The target is a pyridoxamine 5'-phosphate oxidase family protein from an unclassified Streptomyces.

Target sequence, which may cover just one domain: MSRATVELPAGTRAFLTSPRTATLTTLRPDGTPHVTPVHFTFDATTGLVRVTTRAAARKARNVSAGGPAARVALCQADGFRWVTLEGRAAVTDDPACLAEAVRRYTARYRTAPPTPLDLVVVEIAVDRVLSLNL

Starting nanobody, numbered sequentially along the chain: QVQLVESGGGLVQAGGSLRLSCAASGITLSSSNVGWYRQAPGKERELVAGIYAGGALIYYADSVKGRFTISRDNAKNTVYLQMNSLKPEDTAVYYCAARERNKLGSLYWGQGTQVTVSS

The two are predicted to dock like this:
């Protein structure tokens, strides 16, 4: 298994592990932005961001419609401190991926995510990081 | 053609038990997300319990944790809801629902089975 590695300073890694809400930006089919608050997890070992949602949610449909080229941005901010994680995104309902996303969400937020029968995961392979004051 | 057929509902005294069954045809439940919703009069339909494809992820609503158990028999293509320590608040129509992987927006629904818990 090849590993996508995103080397982050210790302060940035700590910031990304705190149980905060981020914003996720996806593009509608007409190219206009859609932005909503999300809970997420980040795995620094693989560079993967996970966002649980429903299959019918606009963010999931936007990523699916964009195909293999779909890019998204996720921003976590706290006052003047912030990090943006950018990358290619895909939607999956693979059982192992669902279970892993639920496990990681629960560890970060200390409660299980909503788990409707149409649960999917938006997985973001992070390839660009922007940050300030971390 | 996908068909979900619920059975096992009925009238039961508070503190009693019922086991609901959902037999499926036209869909393989072991590779689907499948579960039980309920709807009480005047209330919205709520997910009570779910067992997800592969079986590693299982969900229960807080109101039923410790009392209800969802399980799946792959050989019979059937999902069960064991309902113990029933309360009048559990009175509702119970619906089996399933979602196939990689299908756009589709939840299949059964016709529902009435559960009535008398005090």
């Amino acid at each position: 298994m090849s590993r996508a590695t995103v080397e982050l300073p210790a302060g940035t890694r700590a910031f990304l592990t705190s149980p905060r809400t981020a914003t996720l930006t996806t593009l509608r089919p007409d190219g206009t932005p859609h932005v909503t608050p999300v809970h997420f997890t980040f795995d620094a070992t693989t560079g993967l961001v996970r966002v649980t949602t429903r299959a019918a949610a606009r963010k999931a449909r936007n990523v699916s419609a964009g195909g293999p080229a779909a890019r998204v941005a996720l921003c976590q901010a706290d006052g003047f401190r912030w990090v943006t994680l950018e990358g290619r995104a895909a939607v999956t309902d693979d059982p192992a991926c669902l279970a892993e996303a639920v496990r990681r969400y629960t560890a970060r937020y200390r409660t299980a995510p909503p788990t409707p029968l149409d649960l999917v995961v938006v997985e973001i392979a992070v390839d660009r990081v922007l940050s300030l004051n971390l | 053609q996908v068909q979900l057929v619920e059975s096992g509902g009925g009238l039961v005294q508070a503190g009693g038990s019922l086991r609901l069954s959902c037999a499926a045809s036209g869909i393989t439940l072991s590779s689907s997300n499948v579960g039980w919703y309920r709807q009480a009069p005047g209330k919205e339909r709520e997910l009570v319990a779910g067992i997800y494809a592969g079986g590693a992820l299982i969900y229960y609503a807080d109101s039923v944790k410790g009392r209800f158990t969802i399980s799946r028999d792959n050989a019979k293509n059937t999902v069960y809801l064991q309902m113990n320590s029933l309360k009048p608040e559990d009175t509702a129509v119970y619906y089996c629902a399933a979602r196939e992987r990689n299908k756009l927006g589709s939840l299949y629904w059964g016709q529902g089975t009435q559960v009535t818990v008398s005090s």

All structures and binding outcomes here are computed predictions, not measurements.

## Y52→F in CDR2

What does Y52→F do to binding? It improves predicted binding over the starting design, our initial baseline.

The binder's Y52 lies against the target's T115, P116 and L117 and hydrogen bonds to the backbone of T115 and P116. Phenylalanine, lacking the hydroxyl, gives up those bonds, but it keeps the other contacts and also reaches the target's L98. A plain hydrophobic ring seems to suit this leucine-rich patch better. The mutant becomes the baseline.

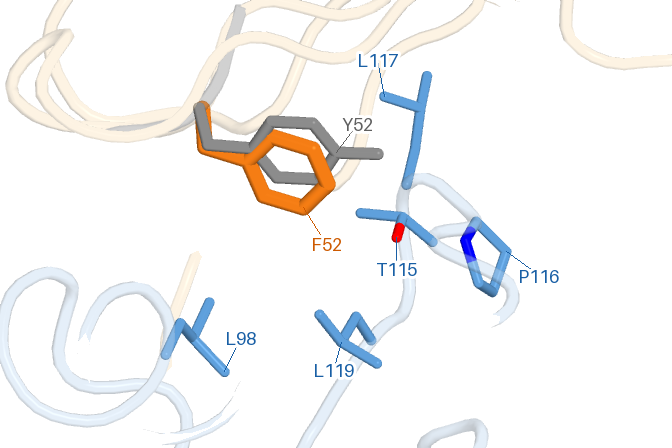
Y52→F beside the target's L98, T115, P116, L117 and L119, with the old side chain in gray, the new one in orange and target residues in blue. Throughout, dashed lines are the polar contacts of just the one model drawn; the discussion ignores those that don't recur across predictions.

## G50→W in CDR2

How would G50→W change the interaction with the target? It is predicted to weaken it greatly.

The binder's G50 only grazes the target's L117, and with tryptophan there, no reliable complex emerges. A likely reading is that glycine leaves room for L117, and a bulky indole takes that room away. The baseline keeps G50.

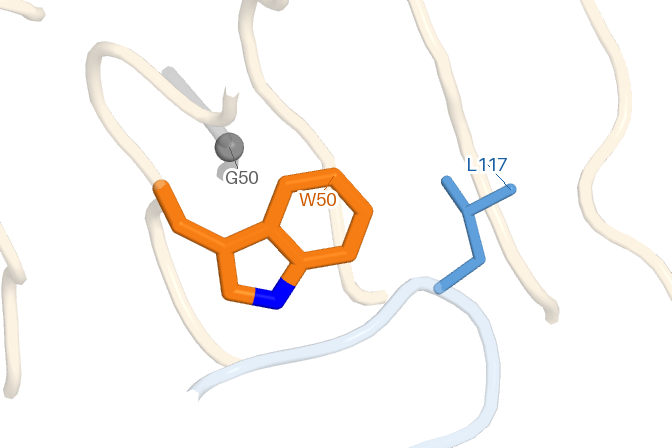
G50→W next to the target's L117.

## G35→R/F52→Y/Y59→R in CDR1 and CDR2

Does the G35→R/F52→Y/Y59→R mutant bind less or more avidly than the baseline? Far less avidly, according to the prediction.

In the baseline, the binder's G35 brushes the target's L117, F52 covers the patch around L98 and L117, and Y59 rests against T115. The mutant has no dependable binding geometry, so its new contacts can't be read. Long, charged arginines may sit poorly on this largely nonpolar surface, but the mutations arrive together and none can be singled out. None is kept.

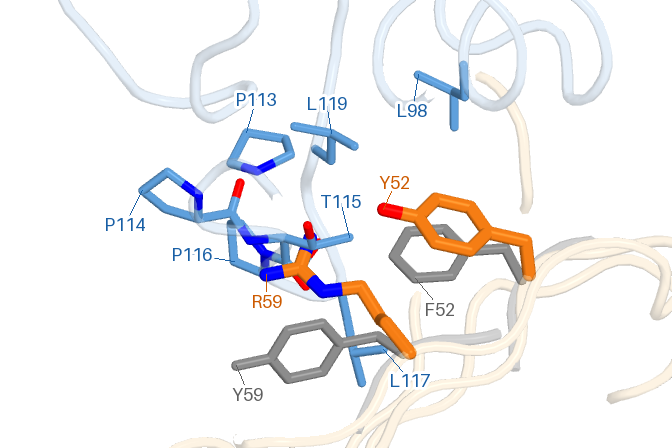
F52→Y and Y59→R, laid onto the baseline's pose, near the target's L98, P113 to L117 and L119.

## N102→H in CDR3

Which binds more strongly, the N102→H mutant or the baseline? Neither: they look about equivalent in the prediction.

The binder's N102 hydrogen bonds to the target's D93 through its own backbone. Histidine preserves that bond and adds another to D93, with no clear benefit. Perhaps the backbone does the useful work here, and an extra polar contact is worth little more than the water it replaces. N102 stays.

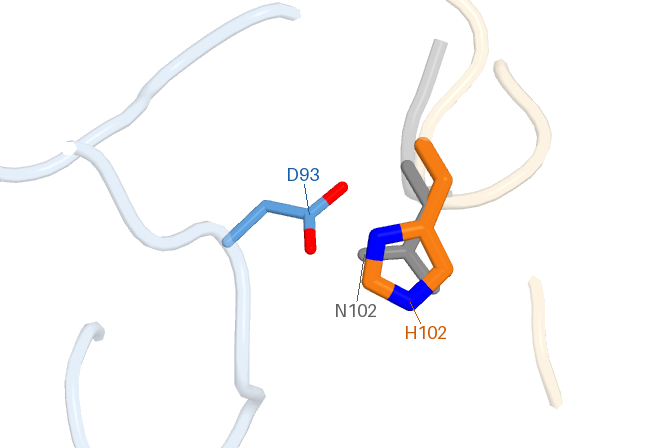
N102→H beside the target's D93.

## R99→K in CDR3

Does R99→K impair binding? No, it improves predicted binding.

The binder's R99 forms a salt bridge with the target's D93 and leans against D118. Lysine loses the bridge, stays against D118 and picks up L117. Its slimmer side chain may fit better beside that leucine while keeping a positive charge near the aspartates. The bridge may also be dispensable because the binder's R101 already pairs with D93. K99 joins F52 in the baseline.

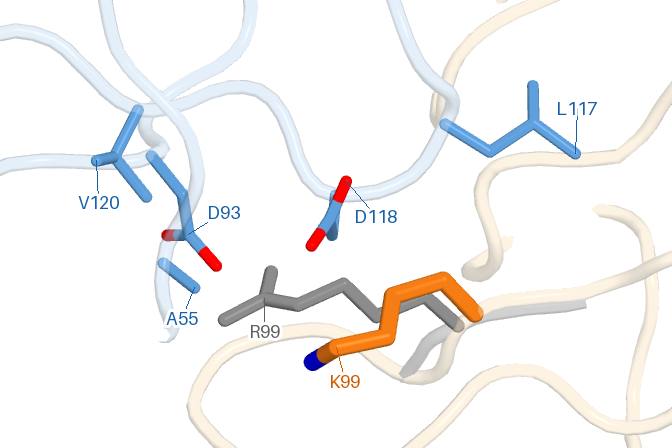
R99→K among the target's A55, D93, L117, D118 and V120.

## V34→A in CDR1

What impact does V34→A have on binding strength? Predicted strength is essentially unaffected.

The binder's V34 makes only glancing contact with the target's L117, and alanine does the same. Trimming the side chain apparently removes nothing the interface relies on. The baseline keeps its valine.

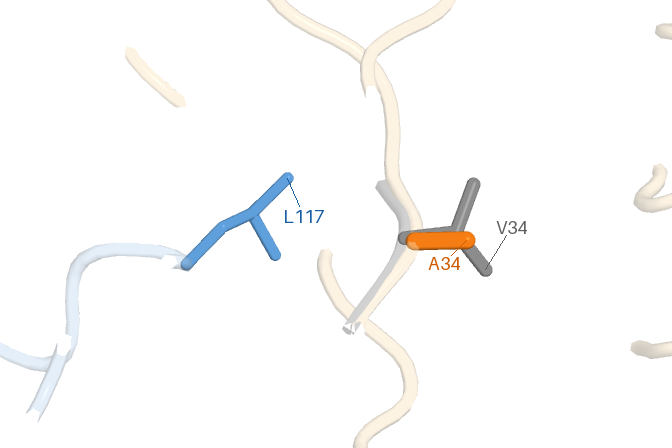
V34→A near the target's L117.

## G50→W alongside K99

How does G50→W affect binding now that the baseline carries K99? Predicted binding is severely impaired.

Glycine's faint contact with the target's L117 again gives way to a complex that cannot be placed with confidence. Seeing this with either arginine or lysine at binder position 99 supports the idea that position 50 has no space for a large ring. G50 stays.

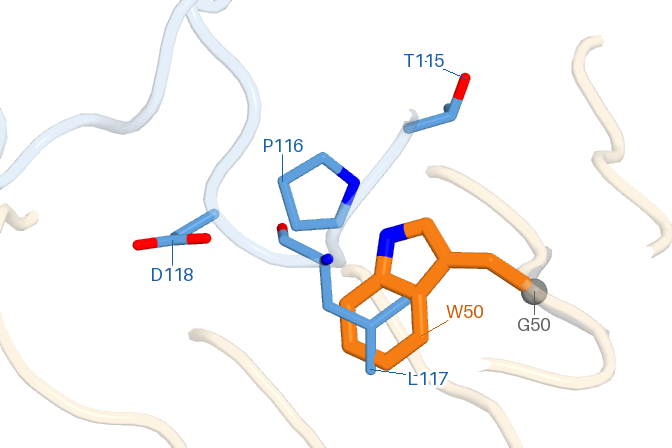
G50→W, laid onto the baseline's pose, with the target's T115, P116, L117 and D118.

## N102→H alongside K99

How would N102→H change the interaction in the K99 baseline? It likely wouldn't change it, as the prediction is about level.

Asparagine and histidine both make the backbone hydrogen bond to the target's D93, and this time histidine adds nothing further. The outcome is similar with or without the extra bond, which suggests that the main chain matters more at this binder position. The mutation is not carried forward.

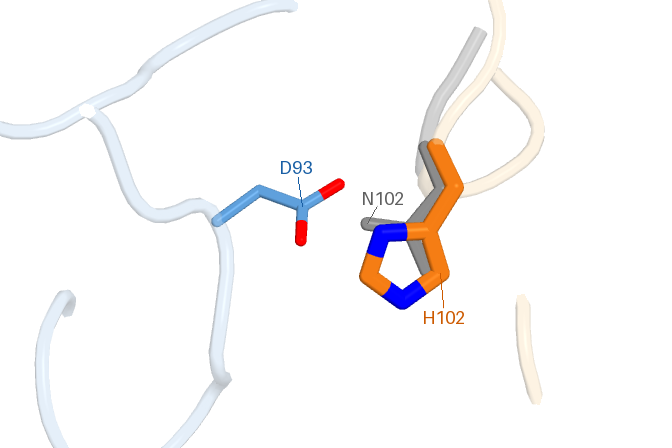
N102→H and the target's D93.

## L57→W in CDR2

Does the L57→W mutant bind less or more avidly than the baseline? It is expected to bind much less avidly.

The binder's L57 sits against L98 and V102 on a target helix. Tryptophan keeps both and extends to T115 and L119, while the binder's A53 gains contact with P95. However, the binder's F52 loses the target's L98, and K99 loses L117. The larger ring probably crowds the patch F52 occupies and shifts the binder, so touching more of the target need not mean fitting it better. L57 stays.

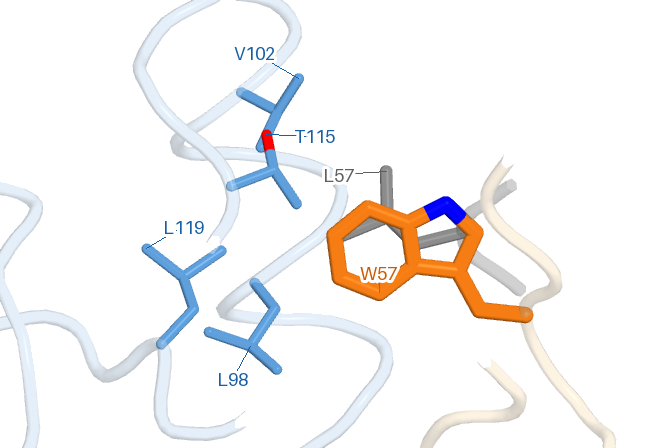
L57→W with the target's L98, V102, T115 and L119.

## F52→Y in CDR2

Which binds more strongly, the F52→Y mutant or the baseline? The baseline is predicted to be stronger.

By now, the binder's F52 contacts the target's L98, T115, L117 and L119. Tyrosine recovers its hydrogen bonds to the backbone of T115 and P116 and lies against T115 to L117, but it loses L98 and L119. This mirrors the first mutant and suggests that satisfying the hydroxyl draws the ring away from more valuable hydrophobic contacts. F52 remains.

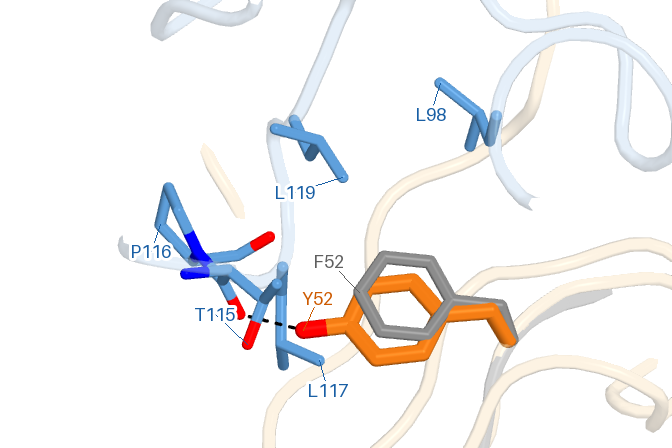
F52→Y among the target's L98, T115, P116, L117 and L119.

## N33→T in CDR1

Does N33→T impair binding? Yes, predicted binding is badly impaired.

The binder's N33 both nestles against the target's L117 and hydrogen bonds to its backbone. Threonine keeps the contact but loses the bond, perhaps because it is too short to reach. Elsewhere, the binder's F52 and L57 both lose L98, and K99 comes off L117 while forming a salt bridge with D93. That bridge does not make up the loss. Asparagine appears to hold the target loop in register for the surrounding contacts, and the baseline keeps it.

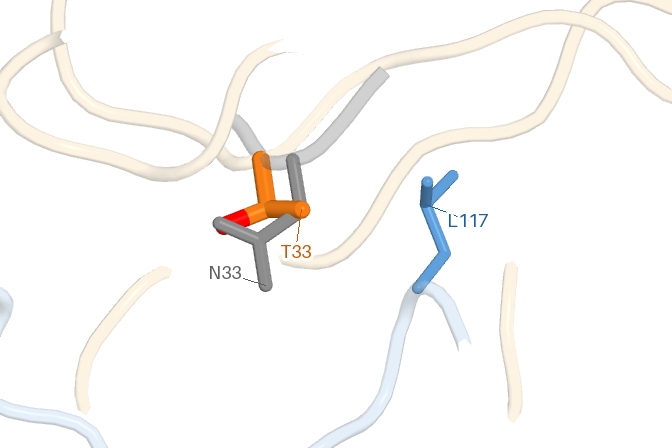
N33→T beside the target's L117.

## V34→S/A56→L/L107→I across the CDRs

What impact does V34→S/A56→L/L107→I have on binding strength? Predicted strength increases.

At binder position 34, serine skims the target's L117 just as valine does. At 56, alanine touches P95, and the longer leucine covers both P95 and A96 at the start of the target helix. At 107, leucine contacts L117 and D118, whereas isoleucine retains only D118.

The added nonpolar coverage from L56 is a plausible source of the gain, but no mutant tests it alone, so the credit belongs to the combination. All three mutations enter the baseline.

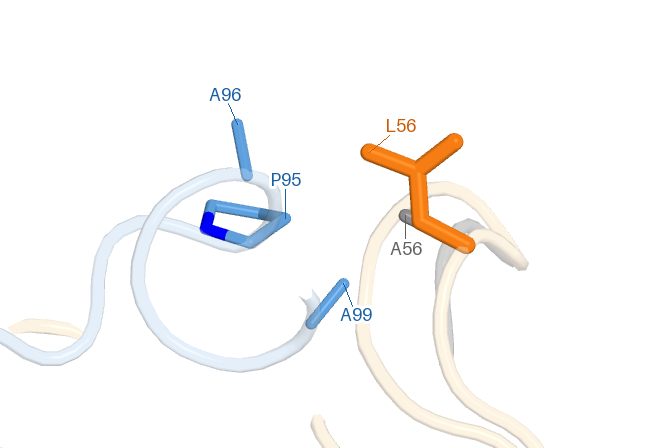
A56→L with the target's P95, A96 and A99.

## S34→W/F52→L/R101→H across the CDRs

What does S34→W/F52→L/R101→H do to binding? It sharply impairs predicted binding.

The binder's W34 is as marginal to the target's L117 as serine is. L52 keeps T115, L117 and L119 but no longer reaches L98. R101 touches D93 and P95, holding D93 with a salt bridge and a hydrogen bond to its backbone, while H101 keeps only P95. Nearby, the binder's A53 gains P95 and L98, and L56 slides from A96 to A99.

Losing the grip on D93, shrinking the side chain at 52 and straining the nanobody with a bulky W34 could each contribute. The baseline is unchanged.

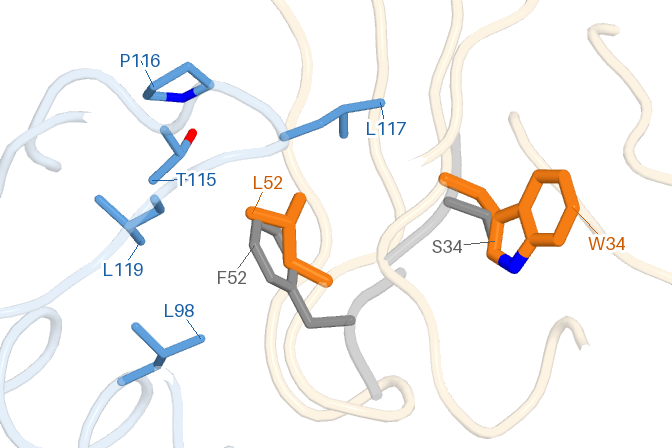
F52→L and S34→W with the target's L98, T115, P116, L117 and L119.

## A53→S/A98→L/R101→H in CDR2 and CDR3

How would A53→S/A98→L/R101→H change the interaction? It is expected to weaken it substantially.

Binder positions 53 and 98 stay on the fringe, grazing the target's P95 and L117 respectively, before and after. This time H101 keeps contact with D93 and P95 and hydrogen bonds to D93, including its backbone, but the salt bridge is gone. The binder's F52 also trades the target's L98 for P116.

Histidine is shorter than arginine and mostly uncharged at neutral pH, so it may be a poor substitute opposite an aspartate. Both mutants containing it fare badly, though neither isolates it. None of these mutations is kept.

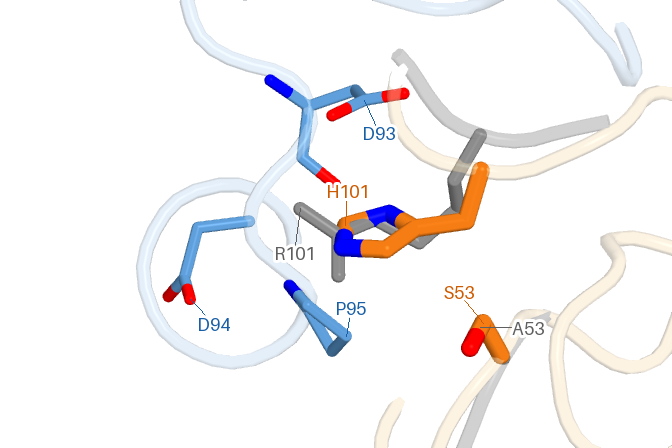
R101→H and A53→S near the target's D93, D94 and P95.

## F52→P in CDR2

Does the F52→P mutant bind less or more avidly than the baseline? Far less avidly, by prediction.

The binder's F52 spans the target's L98, T115, L117 and L119, and with proline in its place no credible bound arrangement appears. Proline lacks the aromatic ring's reach and constrains the backbone, so it probably both vacates the patch and distorts CDR2. F52 stays.

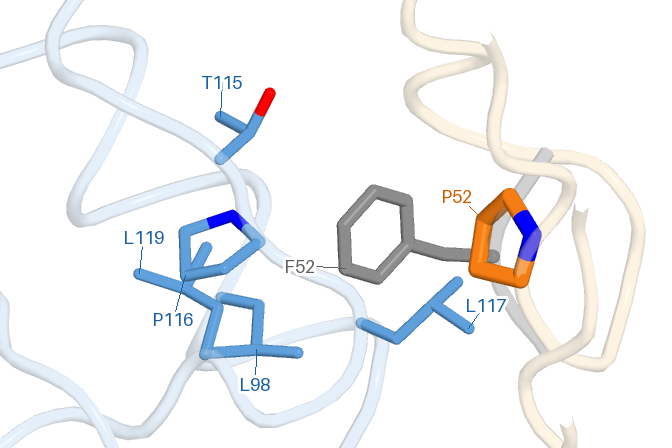
F52→P with the target's L98, T115, P116, L117 and L119.

## What this target wants

The best design overall carries V34→S/Y52→F/A56→L/R99→K/L107→I. It is predicted to bind far better than the starting nanobody, with a confidently modelled interface.

Final sequence: QVQLVESGGGLVQAGGSLRLSCAASGITLSSSNSGWYRQAPGKERELVAGIFAGGLLIYYADSVKGRFTISRDNAKNTVYLQMNSLKPEDTAVYYCAAKERNKLGSIYWGQGTQVTVSS

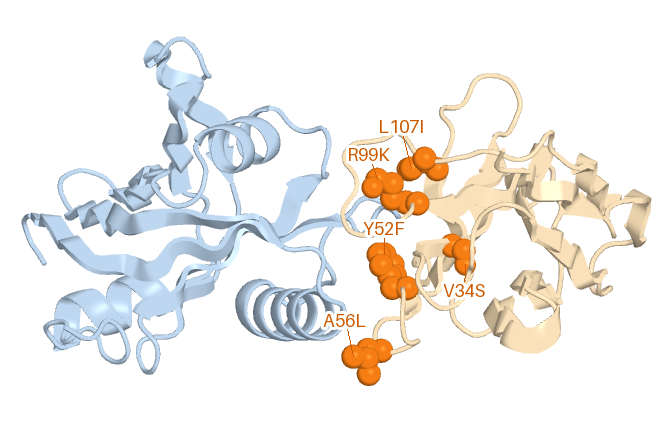
The whole final complex, with the target in pale blue, the binder in pale orange and side chains that differ from the start as orange spheres.

The predictions favor a binder built around the target's L117. The binder's N33 and framework Y37 hydrogen bond to its backbone and lie against it, with L47, F52 and K99 closing in around it. Position 33 favors asparagine over threonine, and the nearby glycines at 35 and 50 are safest left small.

In the binder's CDR2, the predictions favor hydrophobic side chains of the appropriate size: phenylalanine at 52 spanning the target's L98, L117 and L119, and leucine at 57 against L98 and V102. Leucine at 56, over P95 and A96, is supported only as part of a combination. Y59 completes this side against T115.

In the binder's CDR3, they favor lysine over arginine at 99, beside the target's L117 and D118, which I107 also touches. D93 is held by the backbone of position 102 and by R101, whose positive charge looks worth preserving. Positions 34 and 102 tolerate modest substitutions.

The changes to avoid are tryptophan at binder positions 50 or 57, tyrosine or proline at 52, and loss of the N33 hydrogen bond. Extra hydrogen bonds or salt bridges bring no net predicted gain in the mutants where F52 leaves the target's L98.